Student: The target is a DUF4192 domain-containing protein from Actinomycetota: MSTATAVDYRDEDFARSVRSFLVDVDSHELNALQQDGATAIIDLAGEYESMGCSVNTLLKARVLGRLSDIQVRDFALGSHNHKSMATYLVMWTELLSMAPPGSIAPVASLCAAIAYESADKQSAAQYLGRAIADDGRYSLATLLQRVFASGWPINAFAAMRADLHPKVCAMIFG

The starting minibinder is: QKPLSFVEQEEKIEKEFEKVEEEISKVGELSEEQKKKLKEFLKVLRKGGSESFKEAFLEEFKRFLRELRRRRRRRRR

Folding the sequences together gives this model.
């Protein structure tokens, strides 16, 4: 009987941690929370770049929680480039596997964007299906379904993200 | 300071949406059904992203519309 082993079954504690980082759009501290979220993404991606993984469970919860903010989500969408795409996919797919219900749609949508740019349309559609199952009206997933179905060239989508990132950085960091 | 910047950016982006909707109406290569679908897509976009996302997407969407018109003009009588 293996029930005495403390395994990774800490979903309730992790879910609570993610909820503690959710962002209220009416917060007086909104810009500071957006800066915190963007910084968390940079720091976590740095760990994946250097080590291929991260043991920083609190940082992972912080990233997932801050993705509830549309500016932080769009910062995340614009964060990868051709060279870093594989690292970001490893990071986002691990976060997707950990995301509690209600926090799946943002990170699933980020995975879909990378899959589409990797010419993996089947995985992109599956990731968007996960996002919609979590939140049936999640705006980014709905937009990406229409973008991908319309046959936008991969290069045009990558160009949009490259144009997006400096704009969202200016809004967050000023 | 920030409220004025947000208001100005929102007004700029809304003017861009109106321009793109007008451009869609002018593309003779699109059927009325296609024009309707593209305008419905813009409604989703208005709700879906940050102002930065909307701006970036509209810039690429205008490029797409210009390419569509250029391709159709190559047909000969």

How does it sit?

Tutor: The binder's second helix lays F41, V44 and L45 around target L143. In the following loop, G48 hydrogen-bonds to target R73 and S139, and S50 to target D74. The third helix sets F53, A56 and F57 against a hydrophobic surface including target L77, V147, W152, M160 and L164. These structures are predictions, and every binding outcome is computed from them rather than measured.

Student: Binder E59 has no steady target contact. What does E59L do?

Tutor: Predicted affinity holds level, so E59 stays. Leucine only grazes target D163, probably burying little surface.

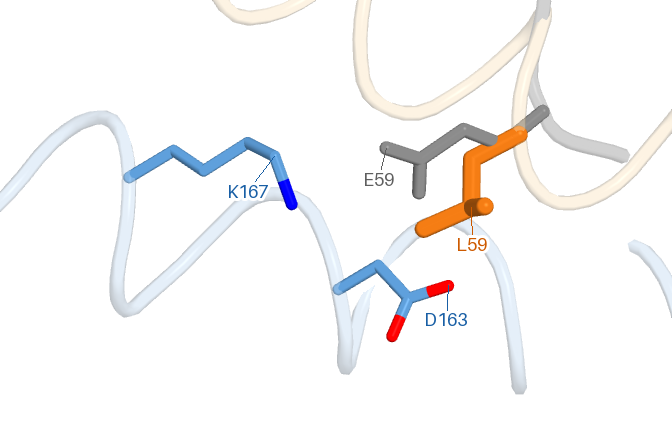
E59L near target D163 and K167, with the old side chain gray, the new orange and target residues blue. These views use one predicted model apiece and draw its polar contacts as dashes; the text goes by what most predictions agree on, which may be fewer bonds.

Student: And F41I, where phenylalanine touches target L143, R146 and V147?

Tutor: Predicted affinity rises sharply, making this the current lead. Isoleucine keeps only target R146 and V147. A smaller hydrophobic group may fit better, though the contacts don't explain the gain.

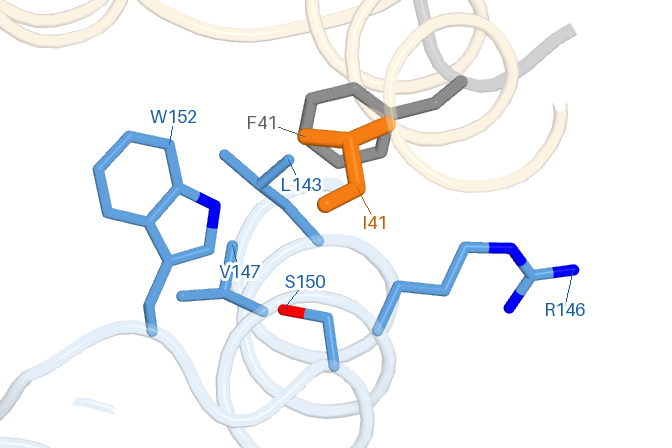
F41I beside target L143, R146 and V147.

Student: What about G48K/S50T? G48 lies by target S139, and S50 bonds to target D74.

Tutor: Computed binding hardly moves, and neither edit is kept. Lysine bonds to target R137's backbone and threonine retains a bond to D74, but losses elsewhere may offset any gain.

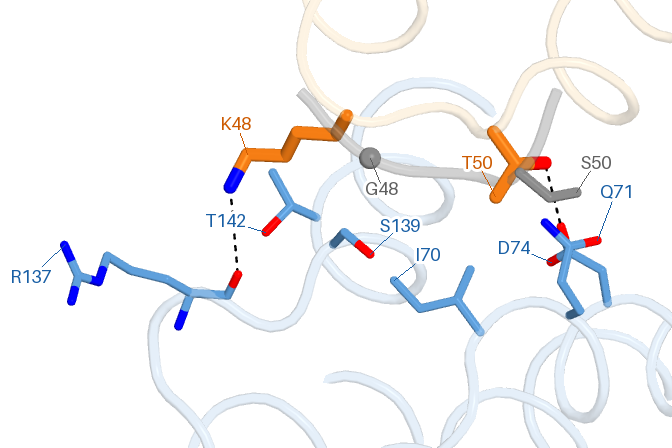
G48K/S50T with target D74, R137 and S139.

Student: How does S52Q/F57W fare? S52 meets target K167 and V168; F57 meets target L143, V147 and M160.

Tutor: It is expected to bind about as well, leaving the current lead unchanged. Glutamine bonds to target Q71, and tryptophan reaches target W152 and F157. Binder F53 and A56 lose contacts, perhaps the price of that bulk.

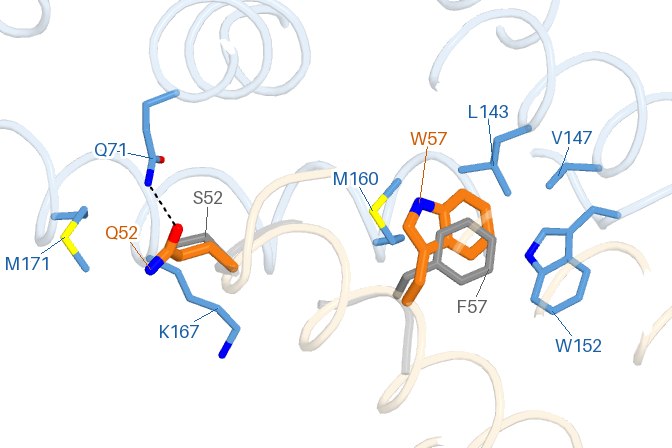
S52Q/F57W with target Q71, W152 and K167.

Student: Take V44L/S52N/A56M/R63N. In order, the old residues touch target L143, K167, M160 and, through a salt bridge, D163.

Tutor: Computed binding goes down, and the variant is dropped. The first three positions keep similar partners, but the salt bridge disappears. That loss may matter, though no edit is isolated.

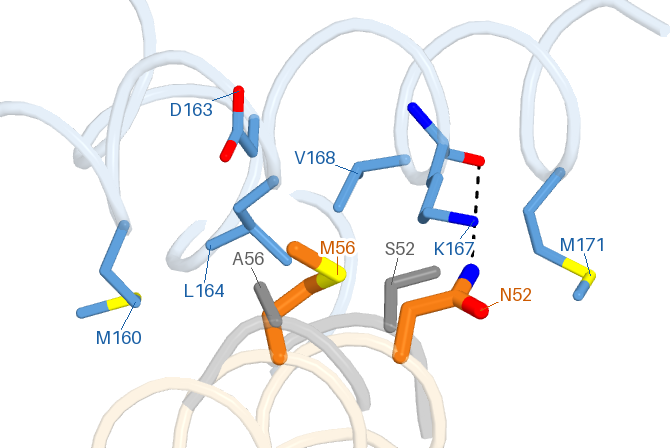
A56M and S52N near target M160, D163 and K167.

Student: And F64L/E67R? F64 rests on target W152, while E67 has no steady partner.

Tutor: This is expected to be a stronger binder and becomes the current lead. Leucine touches target W152 and P153, while arginine brushes target A156. A better fit against that target loop is plausible, but either edit could be responsible.

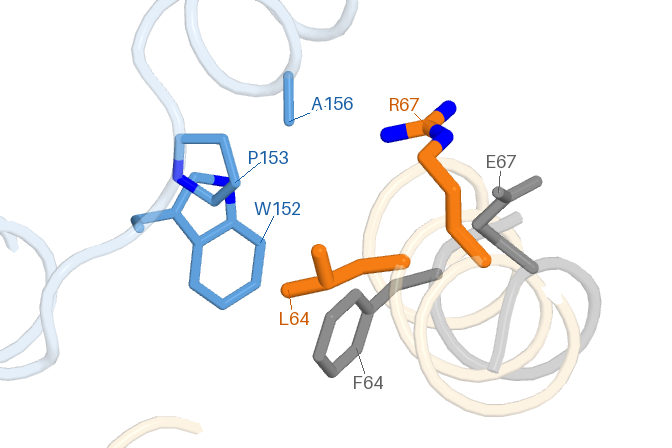
F64L/E67R by target W152, P153 and A156.

Student: What of K36R/E60A/F61L/R63A? K36 is free, E60 touches target A156 and M160 near D163, F61 touches target W152, and R63 pairs with target D163.

Tutor: Predicted affinity is about the same, so none carries forward. Alanine at 60 and leucine at 61 both contact target W152. Removing repulsion near target D163 may balance losing the salt bridge.

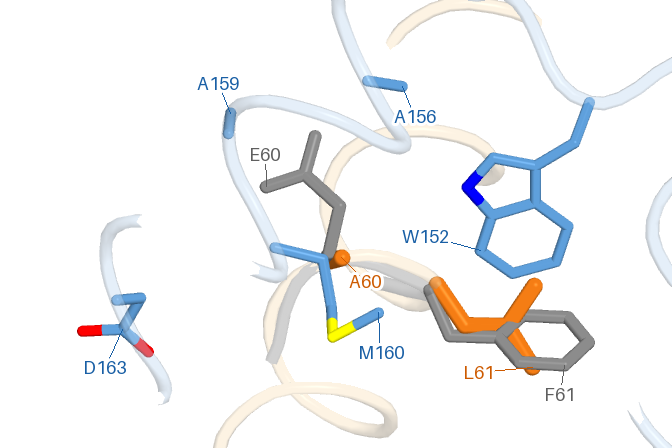
E60A and F61L near target W152, M160 and D163.

Student: How about I41T/F53V? I41 meets target R146, V147 and W152; F53 spans target D74, L77, L143, M160 and L164.

Tutor: The pair is computed to be unfavorable and is discarded. Threonine loses target W152, and valine reaches only target L164. An underfilled pocket is a likely cause, although threonine's polarity could contribute.

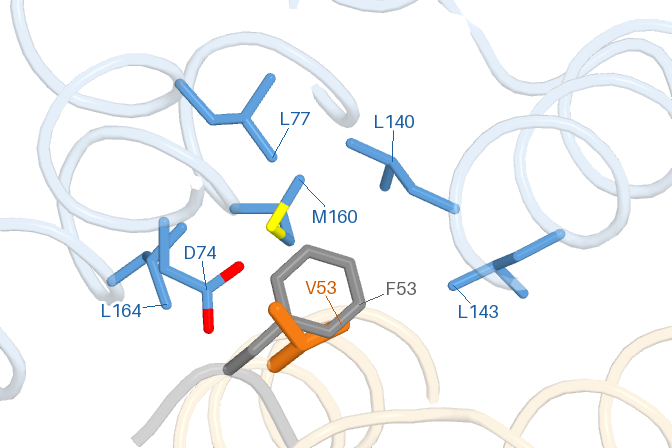
F53V among target L77, L143, M160 and L164.

Student: Consider F57W/E60R/F61E/R67K. F57 and F61 touch target W152, while E60 and R67 lie by target A156.

Tutor: Predicted affinity falls steeply, so the current lead stands. Arginine gains a salt bridge to target D163, and glutamate hydrogen-bonds to target W152. Since F57W was tolerated earlier, I suspect the new charges, especially glutamate replacing a hydrophobic contact.

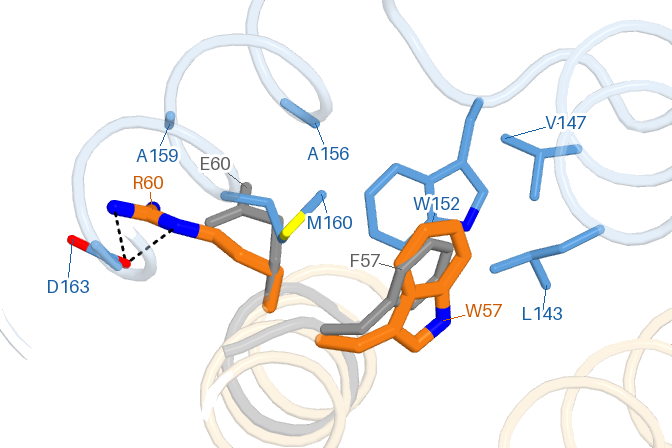
F57W and E60R with target W152, M160 and D163.

Student: And L45Q/F57N? Both old residues touch target L143, and F57 also meets target V147, W152 and M160.

Tutor: It is expected to be a far weaker binder and is set aside. No reliable placement emerges, plausibly because polar amides cover this greasy surface poorly.

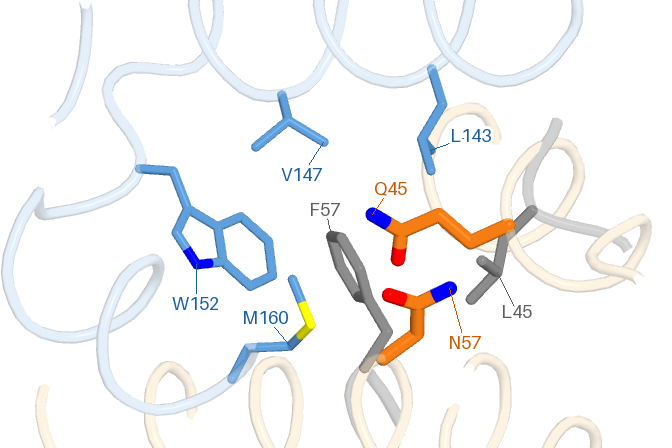
L45Q/F57N laid onto the earlier design's pose, near target L143, V147 and W152.

Student: What happens with L45D/S50L, given that L45 touches target L143 and S50 bonds to target D74?

Tutor: Computed binding goes far down, and both edits are dropped. The pose is uncertain, but charge beside a hydrophobic patch and loss of serine's hydroxyl could each hurt.

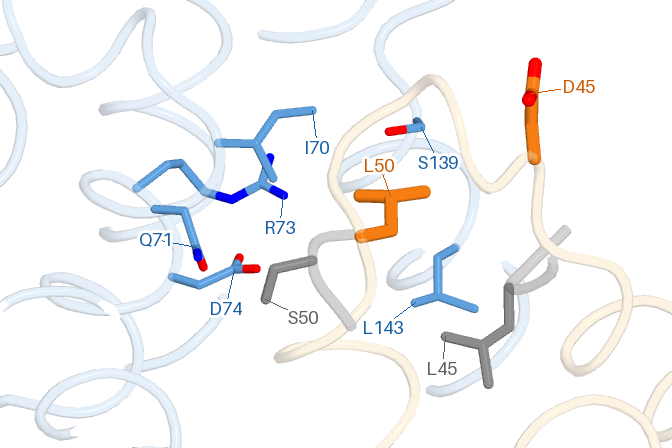
L45D/S50L laid onto the earlier design's pose, near target D74 and L143.

Student: And F17I/G49F/S52Q/F61L? F17 has no steady contact, G49 skims target I70, R73, D74 and S139, S52 meets target K167 and V168, and F61 meets target W152.

Tutor: Computed binding goes up, and all four enter the current lead. F49 lies against target S139, L140 and L143; Q52 adds target M171 and a bond to Q71; L61 keeps target W152. S52Q and F61L appeared in neutral variants, which suggests the new ring helps, without proving it.

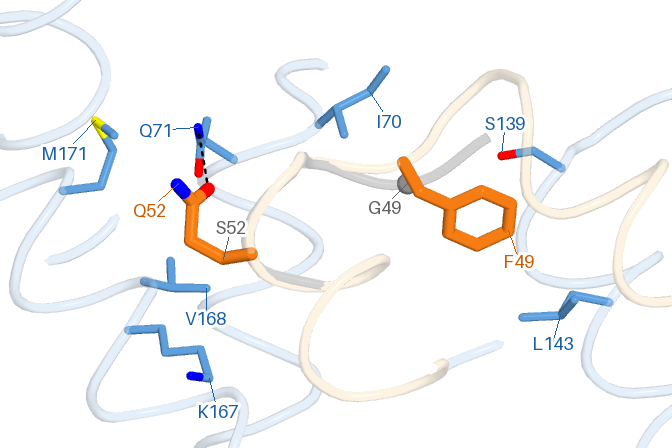
G49F and S52Q with target Q71, S139, L143 and M171.

Student: Binder K19 makes no steady contact. Does K19E matter?

Tutor: It is computed to be neutral and isn't kept. Glutamate also sits away from the target, which probably explains why.

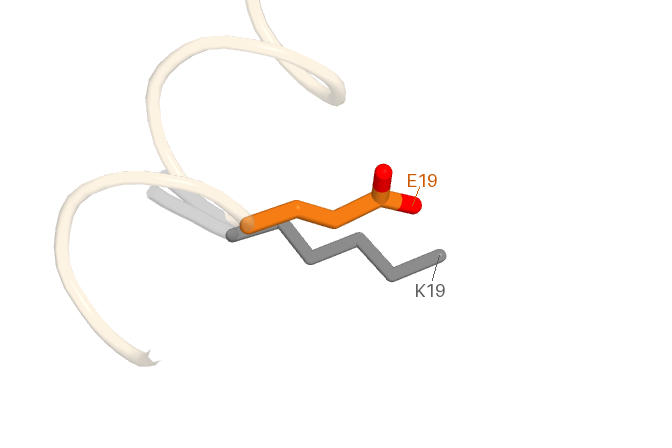
K19E, with no target residue close enough to draw.

Student: What about G28E, at a binder loop position with no target partner?

Tutor: Predicted affinity stays put, and so does glycine. Glutamate finds no partner either, and the loop apparently tolerates it.

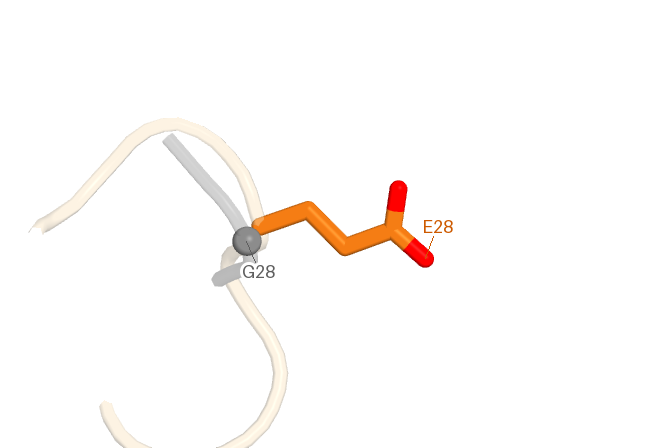
G28E, with no target residue within drawing range.

Student: How does F49L/A56L/F57Y/E60Q do? F49 and F57 flank target L143, while A56 and E60 touch target M160.

Tutor: The set is computed to be strongly unfavorable and is rejected. L49 keeps only target L140, L56 adds target K167, Y57 keeps its partners, and Q60 loses target A156. Lost loop packing, crowding or a buried hydroxyl could each contribute.

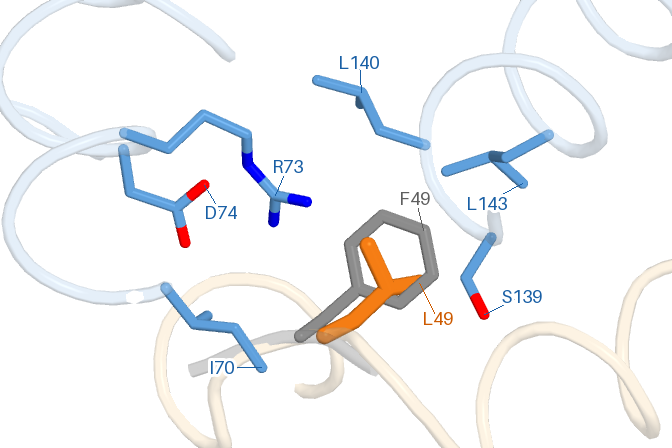
F49L beside target S139, L140 and L143.

Student: And G48T/Q52A/E55K/F57D? G48 bonds to target R73 and S139, Q52 bonds to target Q71, E55 grazes target K167, and F57 covers target L143, V147 and W152.

Tutor: Predicted affinity falls a long way, and the current lead remains. There is no dependable pose to inspect. Aspartate facing a hydrophobic patch is one suspect among four.

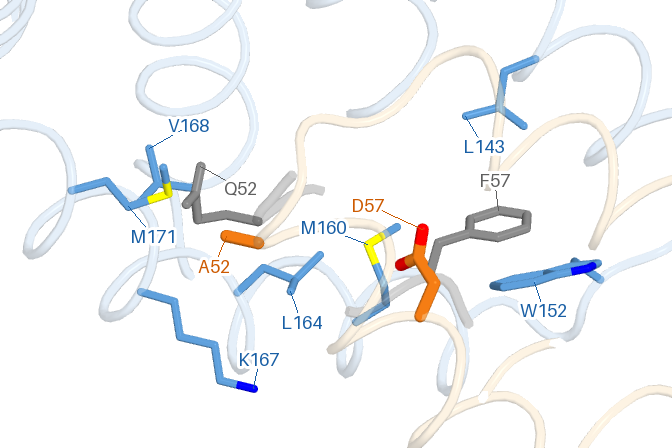
Q52A and F57D near target L143, W152 and K167.

Student: What does E23I/K37Q do, when neither old residue has a steady contact?

Tutor: Computed binding is essentially unchanged, so neither is adopted. Glutamine just reaches target S150, probably too lightly to matter.

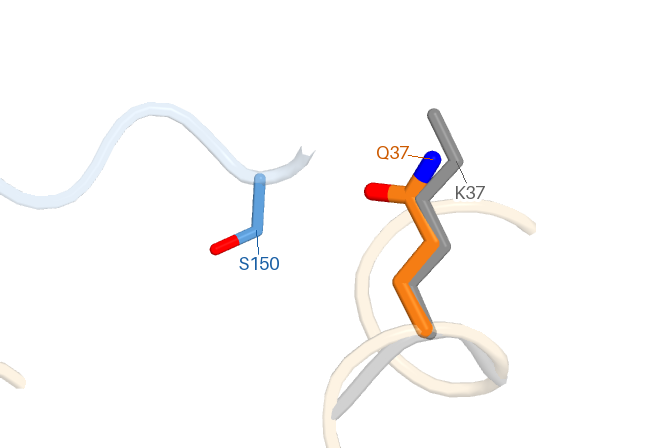
K37Q near target S150.

Student: Which design comes out best?

Tutor: The one carrying F17I/F41I/G49F/S52Q/F61L/F64L/E67R, with predicted affinity far above the start: QKPLSFVEQEEKIEKEIEKVEEEISKVGELSEEQKKKLKEILKVLRKGFSEQFKEAFLEELKRLLRRLRRRRRRRRR

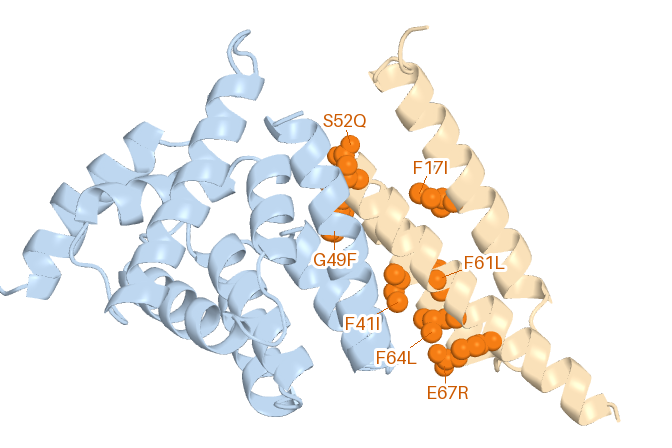
The final complex, with the target pale blue, the binder pale orange and side chains that differ from the start as orange spheres.

Student: So what does this target want?

Tutor: The predictions favor a hydrophobic core of phenylalanines at binder 49, 53 and 57, covering the target from L77 and L140 across to W152. Around them go aliphatic side chains: isoleucine at 41, the only isolated gain, valine at 44, alanine at 56, and leucines at 61 and 64 by target W152.

At the rim, they favor keeping binder G48's backbone bonds, a hydroxyl at 50 for target D74, and perhaps Q52 for target Q71 and R63 for target D163. Distant edits offer little alone. Though the evidence comes from combined edits, the predictions argue against shrinking binder 49 or 53, putting polar groups at 45 or 57, or placing a charge at 61.